The target is the CarD-like/TRCF RNAP-interacting domain-containing protein from Gemmatimonadota.

Target sequence, possibly one domain of the protein: MKILREGDRGYALAPERGRVEIVYEYRTVELEKSKAMVSNVLVGVDTETGDVLTVPAQSTPKLKAAREAKKREVMSVRMPRELDDVLHLVADRYRVAPRQFAPAVIRYYLTLACANGDVAQRLRTLSKTRLATGRCQKALRLRIQRELVVWLRDIAVATEGATKSDMVRGAIVAAKEDVLDGRARERQRQLEAIARAV

Starting binder, a nanobody (VHH) numbered straight along its chain: EVQLVESGGGLVQAGGSLRLSCAASGRTFSDFSMGWFRQAPGKERTFVARISDSGSYTYYADSVKGRFTISRDNAKNTVYLQMNSLKPEDTAIYYCAAKLFRSGFRNTTYWGQGTQVTVSS

In silico complex, binder last:
């Protein structure tokens, strides 16, 4: 595959102008659907109008990756240090890093809660247990998908005004009960499959 | 959207100089390829000069090459056209243009209101 360089010249068809000279330049491209701006994309540009007339094959993977990227946010949840220990114990059980696994555990339990209001209420109830309400707090910083932040809010509101923190702390306690206390064989199996995919 | 405001036009004697400015607002200026176009009375708008978004590449119409210089200052969100050795045939309304490329081969051009340049003999 020949790699084009910035400043290389060529020709392309412009709709109303026929065959025109182009130059390859790095440009920022706005994606149609997401409106995301993708910088440093090599494109073939009409030297006069500045219009992009061609996108070379070497640029396609960068644009594809940008279309497929999911927007992530940092969410901070304060919790007792004992819940951080629980998260590490569950992650260690499945031999995964806690920071990579925590968003997956939260998503798993929220997915169940979306399907079943009894699970949502379980998370709220567990968020009020002694394990989840201790004084010695730590900030857990999660890089999570924006859609999950919306789910946390929506489920929290639907669960008699629970907070996003309540749902997250409740999910960690639920993981302790299901995995460490050995309460739920099917959920353990599903969490193991999720951990392998992290 | 993008708003473009030209300034610096006016009346000048042949052989004189003018410097046009185009201030941009509303979106990230460094995302745009910038250009100058002109329209003489009764004629179509024609290309004058273009500068890449980084400023590394400049392009000129043959009729202005050597006399006009395009530049940009991304910190000030401004593109400039230094016009030297002006001739009566340079008389036109000068328009600033900003080019945005959207995927799916959708090119969008934002135009300024134009500034009049008149070169008397």
């Amino acid at each position: 595959m020949k790699i084009l360089r910035e400043g290389d010249r060529g020709y392309a068809l412009a709709p109303e102008r026929g065959r025109v000279e182009i130059v390859y330049e790095y440009r920022t491209v706005e994606l149609e659907k997401s409106k995301a701006m993708v910088s440093n994309v090599l494109v073939g540009v009409d030297t006069e109008t500045g219009d992009v007339l061609t996108v070379p094959a070497q640029s396609t993977p960068k644009l594809k990756a940008a279309r497929e990227a999911k927007k992530r946010e940092v969410m901070s949840v304060r919790m007792p240090r004992e819940l951080d220990d629980v998260l590490h114990l569950v992650a260690d059980r499945y031999r995964v890093a806690p920071r990579q696994f925590a968003p997956a555990v939260i998503r798993y339990y929220l997915t169940l809660a979306c399907a079943n209001g009894d699970v949502a209420q379980r998370l709220r109830t567990l968020s009020k247990t002694r394990l989840a309400t201790g004084r010695c707090q730590k900030a857990l910083r999660l890089r999570i998908q924006r859609e999950l932040v919306v789910w946390l809010r929506d489920i929290a509101v639907a669960t008699e005004g629970a907070t996003k923190s309540d749902m997250v702390r409740g999910a960690i306690v639920a993981a302790k009960e299901d995995v460490l206390d050995g309460r739920a064989r099917e959920r353990q199996r599903q969490l193991e499959a999720i951990a392998r995919a992290v | 959207e993008v708003q473009l405001v030209e300034s610096g036009g006016g009346l000048v004697q042949a052989g004189g100089s003018l410097r046009l400015s185009c201030a941009a607002s509303g979106r990230t200026f460094s995302d745009f390829s910038m250009g100058w176009f002109r329209q003489a009375p009764g004629k179509e708008r024609t290309f004058v000069a273009r500068i890449s978004d980084s400023g590394s590449y400049t392009y000129y119409a043959d009729s202005v090459k050597g006399r006009f210089t395009i530049s940009r200052d991304n910190a000030k969100n401004t593109v400039y056209l230094q016009m030297n050795s002006l001739k009566p045939e340079d008389t036109a309304i000068y328009y600033c243009a900003a080019k945005l490329f959207r995927s799916g081969f959708r090119n969008t051009t934002y135009w300024g209101q134009g500034t009049q340049v008149t070169v008397s003999s």

Binding was never measured here: the structures and the effects of every mutation were all calculated by a structure prediction model.

Round one paired two mutations, R50V in CDR2 and L100V in CDR3. Predicted affinity was about the same, so the starting design remained the template. R50 had made a salt bridge with the target's E25, packed on T47 and G50, and hydrogen-bonded through its side chain to the backbone of T47; V50 kept only the packing on G50. Residue 100 just grazed the target's E30 and M37 in either form. Meanwhile the binder's D53 picked up contacts with the target's R27 and T28, which may have offset the lost salt bridge.

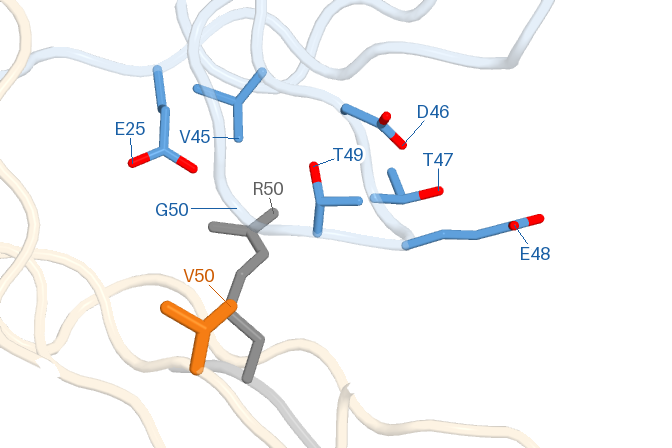
R50V with the target's E25, T47 and G50 among the residues drawn; the old side chain is gray, the new one orange and the target blue. Only one of the repeated predictions is pictured each time, with dashes for its possible hydrogen bonds; some don't hold up in repeat predictions, and the text doesn't count them.

Round two tested N107R, near the end of CDR3. Predicted binding was weaker, and the template did not change. N107 had packed on the target's D51 and used its side chain to hydrogen-bond to the backbone of V52, both in a loop. The model could not place R107 with confidence. Arginine's charge is opposite to that of D51, so charge alone evidently did not rescue it; its greater length may be what this spot disfavored.

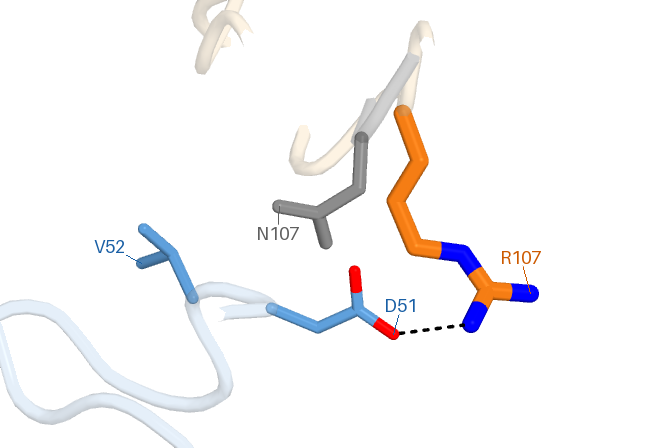
N107R, with the target's D51 and V52.

Round three changed R102, in the middle of CDR3, to threonine: R102T. The mutation was predicted to improve binding, and it was carried into the template. R102 had packed on the target's E30 and formed a salt bridge with it. T102 hydrogen-bonded to E30 instead and packed on E32. The binder's own R27 also paired with E30, so a second arginine there may have been dispensable. That would explain why the loss was tolerated, but the contacts do not show why the change was a gain.

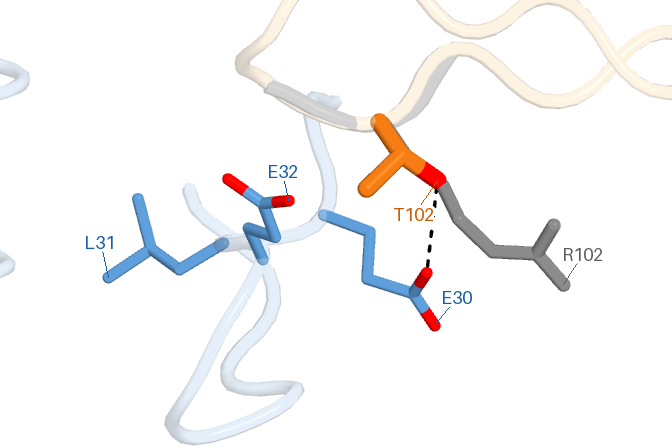
R102T, with the target's E30, L31 and E32.

Round four combined S103P and R106V, both in CDR3. The modelled interface deteriorated, and the template stayed as it was. S103 had shared a backbone-to-backbone hydrogen bond with the target's E30, and its side chain had bonded to the backbone of E32. P103 had neither, packing on V29 and L63 instead. R106 had a salt bridge with E32, though it also sat near the like-charged K35; V106 made no lasting contact. Proline has no hydroxyl and no backbone N–H, so it has fewer ways to hydrogen-bond, which may have contributed. The pair was not tested apart.

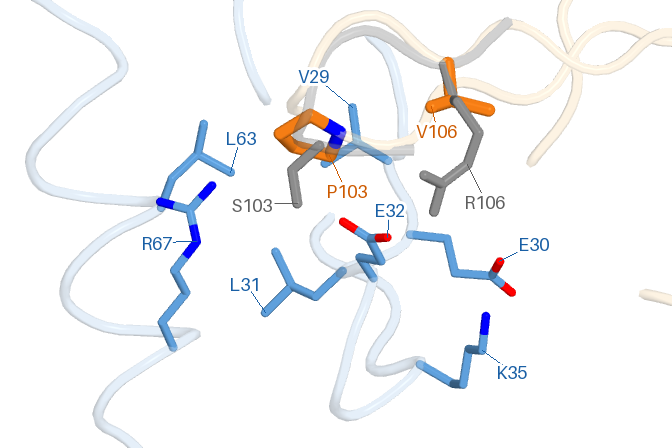
S103P and R106V, with the target's V29, E30, E32, K35 and L63 among the residues drawn.

Round five tried S30F in CDR1. Predicted affinity was essentially unchanged, and the template was kept. S30 had no steady contact with the target, and F30 only brushed T28. A large hydrophobic ring probably gains little where it has so little target surface to cover.

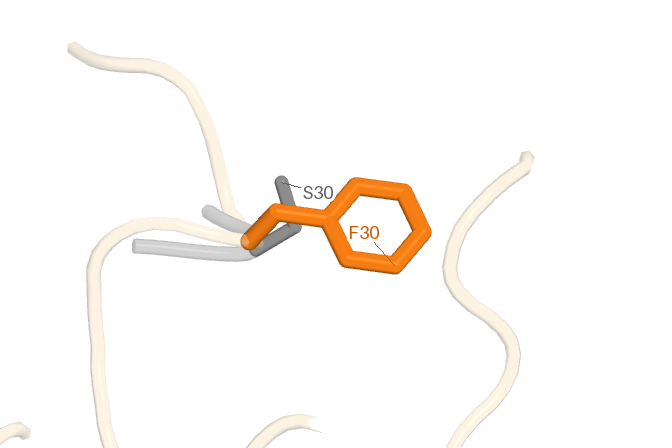
S30F, where no target residue is close enough to be drawn.

Round six brought in T102L and F105L together, both in CDR3. They were predicted to impair binding severely, and neither was kept. L102 still packed on the target's E30 and E32 but lost the hydrogen bond to E30. F105 had packed on T54 and V55, whereas L105 reached only T54. Leucine cannot replace threonine's hydroxyl, and it is smaller than phenylalanine, so either change could have hurt; the round does not say which mattered more.

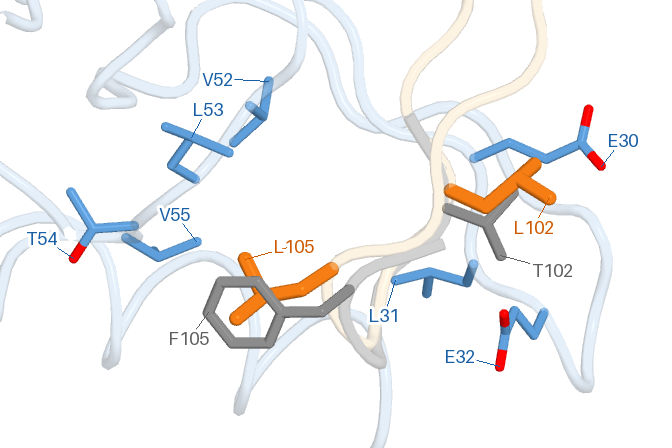
F105L and T102L, with the target's E30, E32, T54 and V55 among the residues drawn.

Round seven replaced an acidic CDR1 residue with a neutral one, D31T. The model saw no real difference, and the template carried on unaltered. Both D31 and T31 packed on the target's T28 and M37. Since D31 had no charged partner there, losing its charge plausibly cost little.

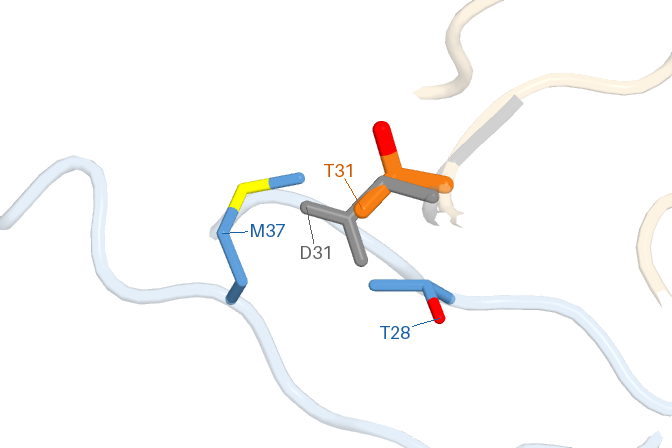
D31T, with the target's T28 and M37.

Round eight joined D53L in CDR2 to F101Y in CDR3. Predicted binding was stronger, and both mutations entered the template. D53 had packed on the target's R27 and hydrogen-bonded through its side chain to the backbone of T28; L53 kept the packing alone, while the binder's D31 gained a hydrogen bond to T28. Y101 matched F101 contact for contact, packing on V29, V52 and V55 and keeping a backbone-to-backbone hydrogen bond with E30. These contacts do not explain the gain, nor show which mutation brought it.

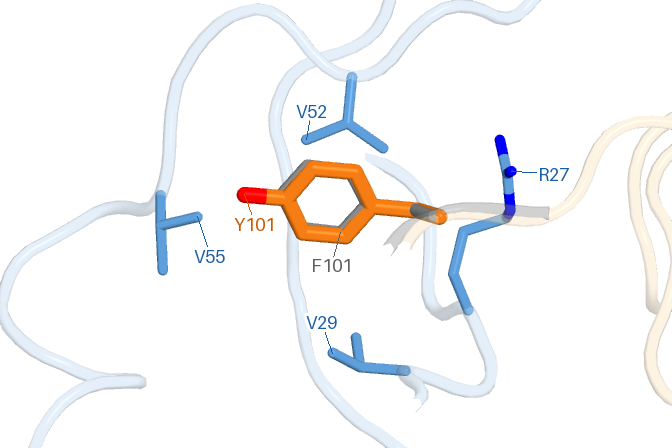
F101Y, with the target's R27, V29, V52 and V55.

Round nine set R50E in CDR2 alongside N107K in CDR3. Predicted affinity was far lower, and the template was left alone. R50 had its salt bridge with the target's E25, and N107 its contacts with D51 and V52; neither replacement could be placed with confidence. Glutamate would bring a negative charge towards the negative E25, a likely source of repulsion. Position 107 had already responded poorly to arginine, so the blame may well be shared.

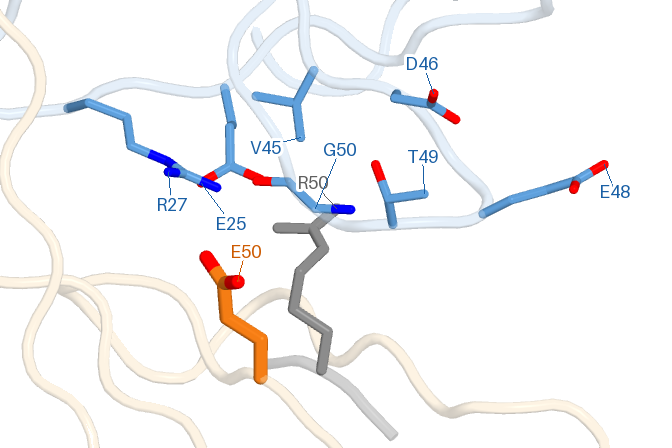
R50E, with the target's E25, R27, E48 and G50 among the residues drawn.

Round ten tested S52T in CDR2 with R106Y in CDR3. The result was level with the template, which stayed in place. T52 packed on the target's E25, which S52 had only skimmed, but the binder's Y59 lost its hydrogen bond to that same residue. R106 now had only the like-charged K35 nearby, and Y106 just touched E32. Removing a positive charge from beside a lysine probably cost little.

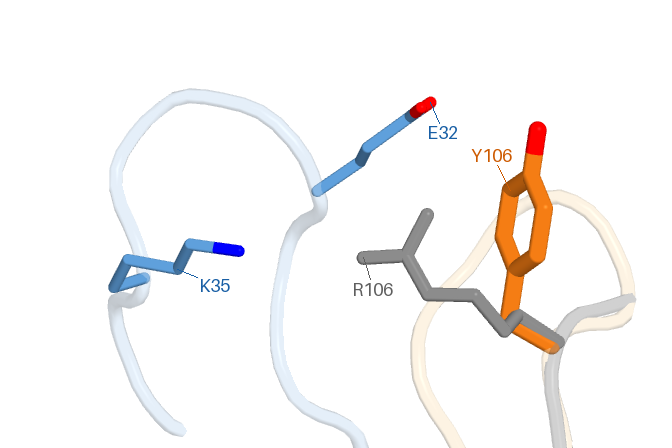
R106Y, with the target's E32 and K35.

Round eleven combined K99N and Y101I in CDR3. Predicted binding was weaker, and the template was retained. K99 had formed a salt bridge with the target's D51 and a side-chain hydrogen bond to the backbone of T49. N99 hydrogen-bonded to D51 and R27 but, being uncharged, could not form the salt bridge. I101 kept its backbone pairing with E30 and its packing on V29 and V52, but lost V55. The missing charge and the missing aromatic ring are both plausible causes, and they cannot be separated.

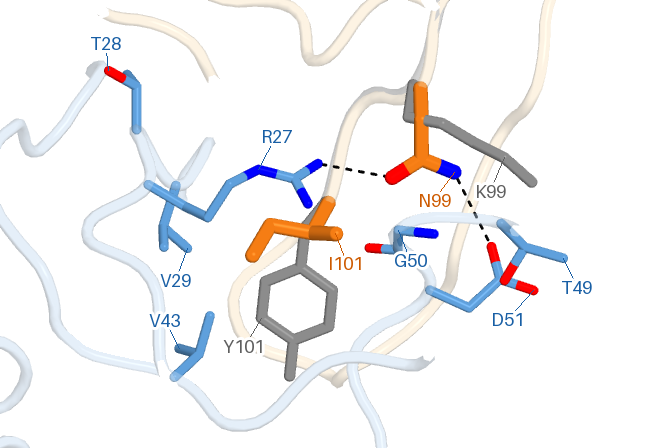
Y101I and K99N, with the target's R27, V29, T49 and D51 among the residues drawn.

Round twelve placed S54E in CDR2 and Y101W in CDR3. The pair was predicted to impair binding, so the template held. E54 packed on the target's K138, where S54 had merely touched E6. W101 preserved all the listed contacts of Y101, yet its neighbors suffered: S103 lost its hydrogen bond to the backbone of E32, and F105 lost its packing on L53 and T54. Tryptophan's extra bulk may have disturbed them, though S54E cannot be ruled out.

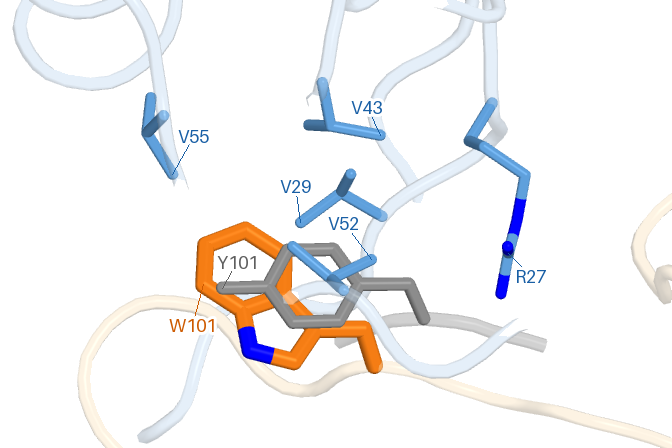
Y101W, with the target's R27, V29, V43, V52 and V55.

Round thirteen made two changes in CDR2, S52N and Y57L. The modelled interface improved, and both mutations became part of the template. N52 formed a hydrogen bond to the target's E6, where S52 had only skimmed E25. Y57 had packed on E6 and G7 and bonded through its side chain to the backbone of E6; L57 kept just the packing on E6. Asparagine's longer polar side chain may have helped by engaging E6, but the two mutations were never separated.

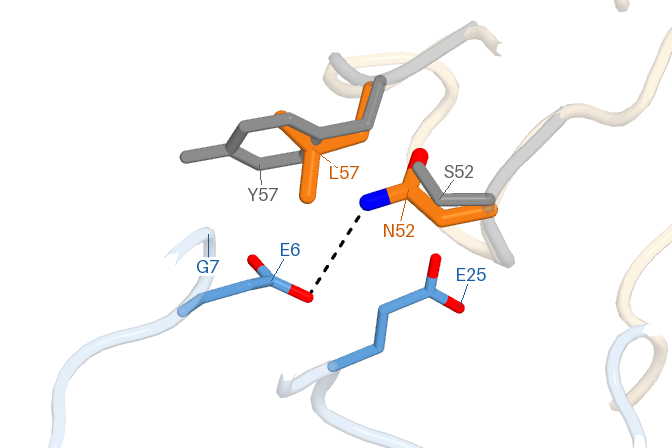
Y57L and S52N, with the target's E6, G7 and E25.

Round fourteen revisited CDR2 with L53Y. Predicted affinity was lower, and L53 stayed in the template. L53 had packed on the target's R27; Y53 packed on Y26 and hydrogen-bonded to N40 instead, while the binder's N52 lost its bond to E6. The larger, more polar side chain probably favored new partners at the expense of that arrangement.

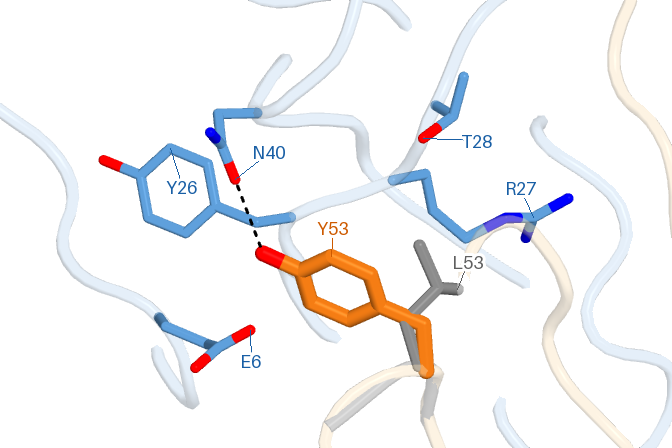
L53Y, with the target's E6, Y26, R27, T28 and N40.

Round fifteen matched S33N in CDR1 with F105W in CDR3. Predicted binding did not shift noticeably, and the template was unchanged. N33 added a hydrogen bond to the target's E25 while still packing on R27. W105 packed on L53, T54 and V55 exactly as F105 had, which suggests that either large aromatic ring can serve here.

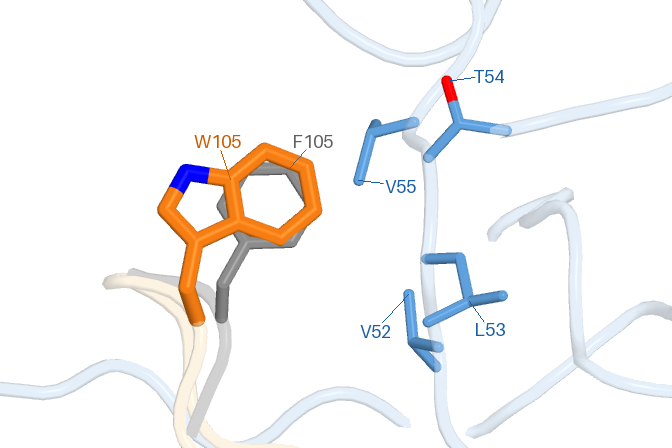
F105W, with the target's V52, L53, T54 and V55.

The best design overall was therefore the template set in round thirteen, carrying R102T, D53L, F101Y, S52N and Y57L. Its predicted binding is far stronger than that of the starting nanobody.

Best design: EVQLVESGGGLVQAGGSLRLSCAASGRTFSDFSMGWFRQAPGKERTFVARINLSGSLTYYADSVKGRFTISRDNAKNTVYLQMNSLKPEDTAIYYCAAKLYTSGFRNTTYWGQGTQVTVSS

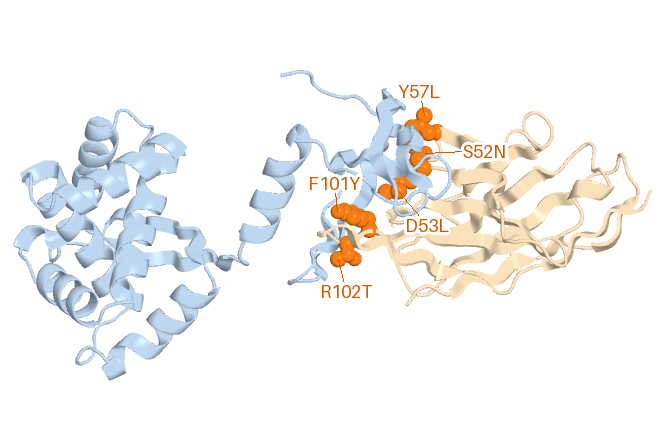
The whole final complex, with the target pale blue, the binder pale orange and the side chains that differ from the start shown as orange spheres.

What does this target want from a binder? The predictions favor a CDR3 that lies along the target's E30 and E32 and reaches the loop around D51 to V55. At 102 they favor a small polar threonine over arginine; leucine appeared only in a pair that fell sharply. At 103, serine makes hydrogen bonds that proline lost, although that proline came with a second change. At 105, a large aromatic ring looks right, and phenylalanine and tryptophan scored alike. At 101, tyrosine is the favored choice, while isoleucine and tryptophan each sat in a weaker pair. Asparagine suits 107, and long basic side chains are best avoided there. Lysine at 99 offers a charge partner for D51.

In CDR2, leucine at 53 is favored over tyrosine, and probably over aspartate. Asparagine at 52 and leucine at 57 were favored as a pair. Position 50 faces E25: valine appeared tolerable, but a negative charge there is a risk. Positions 30 and 31 accepted their single changes without much effect, so they offer room to vary rather than obvious gains.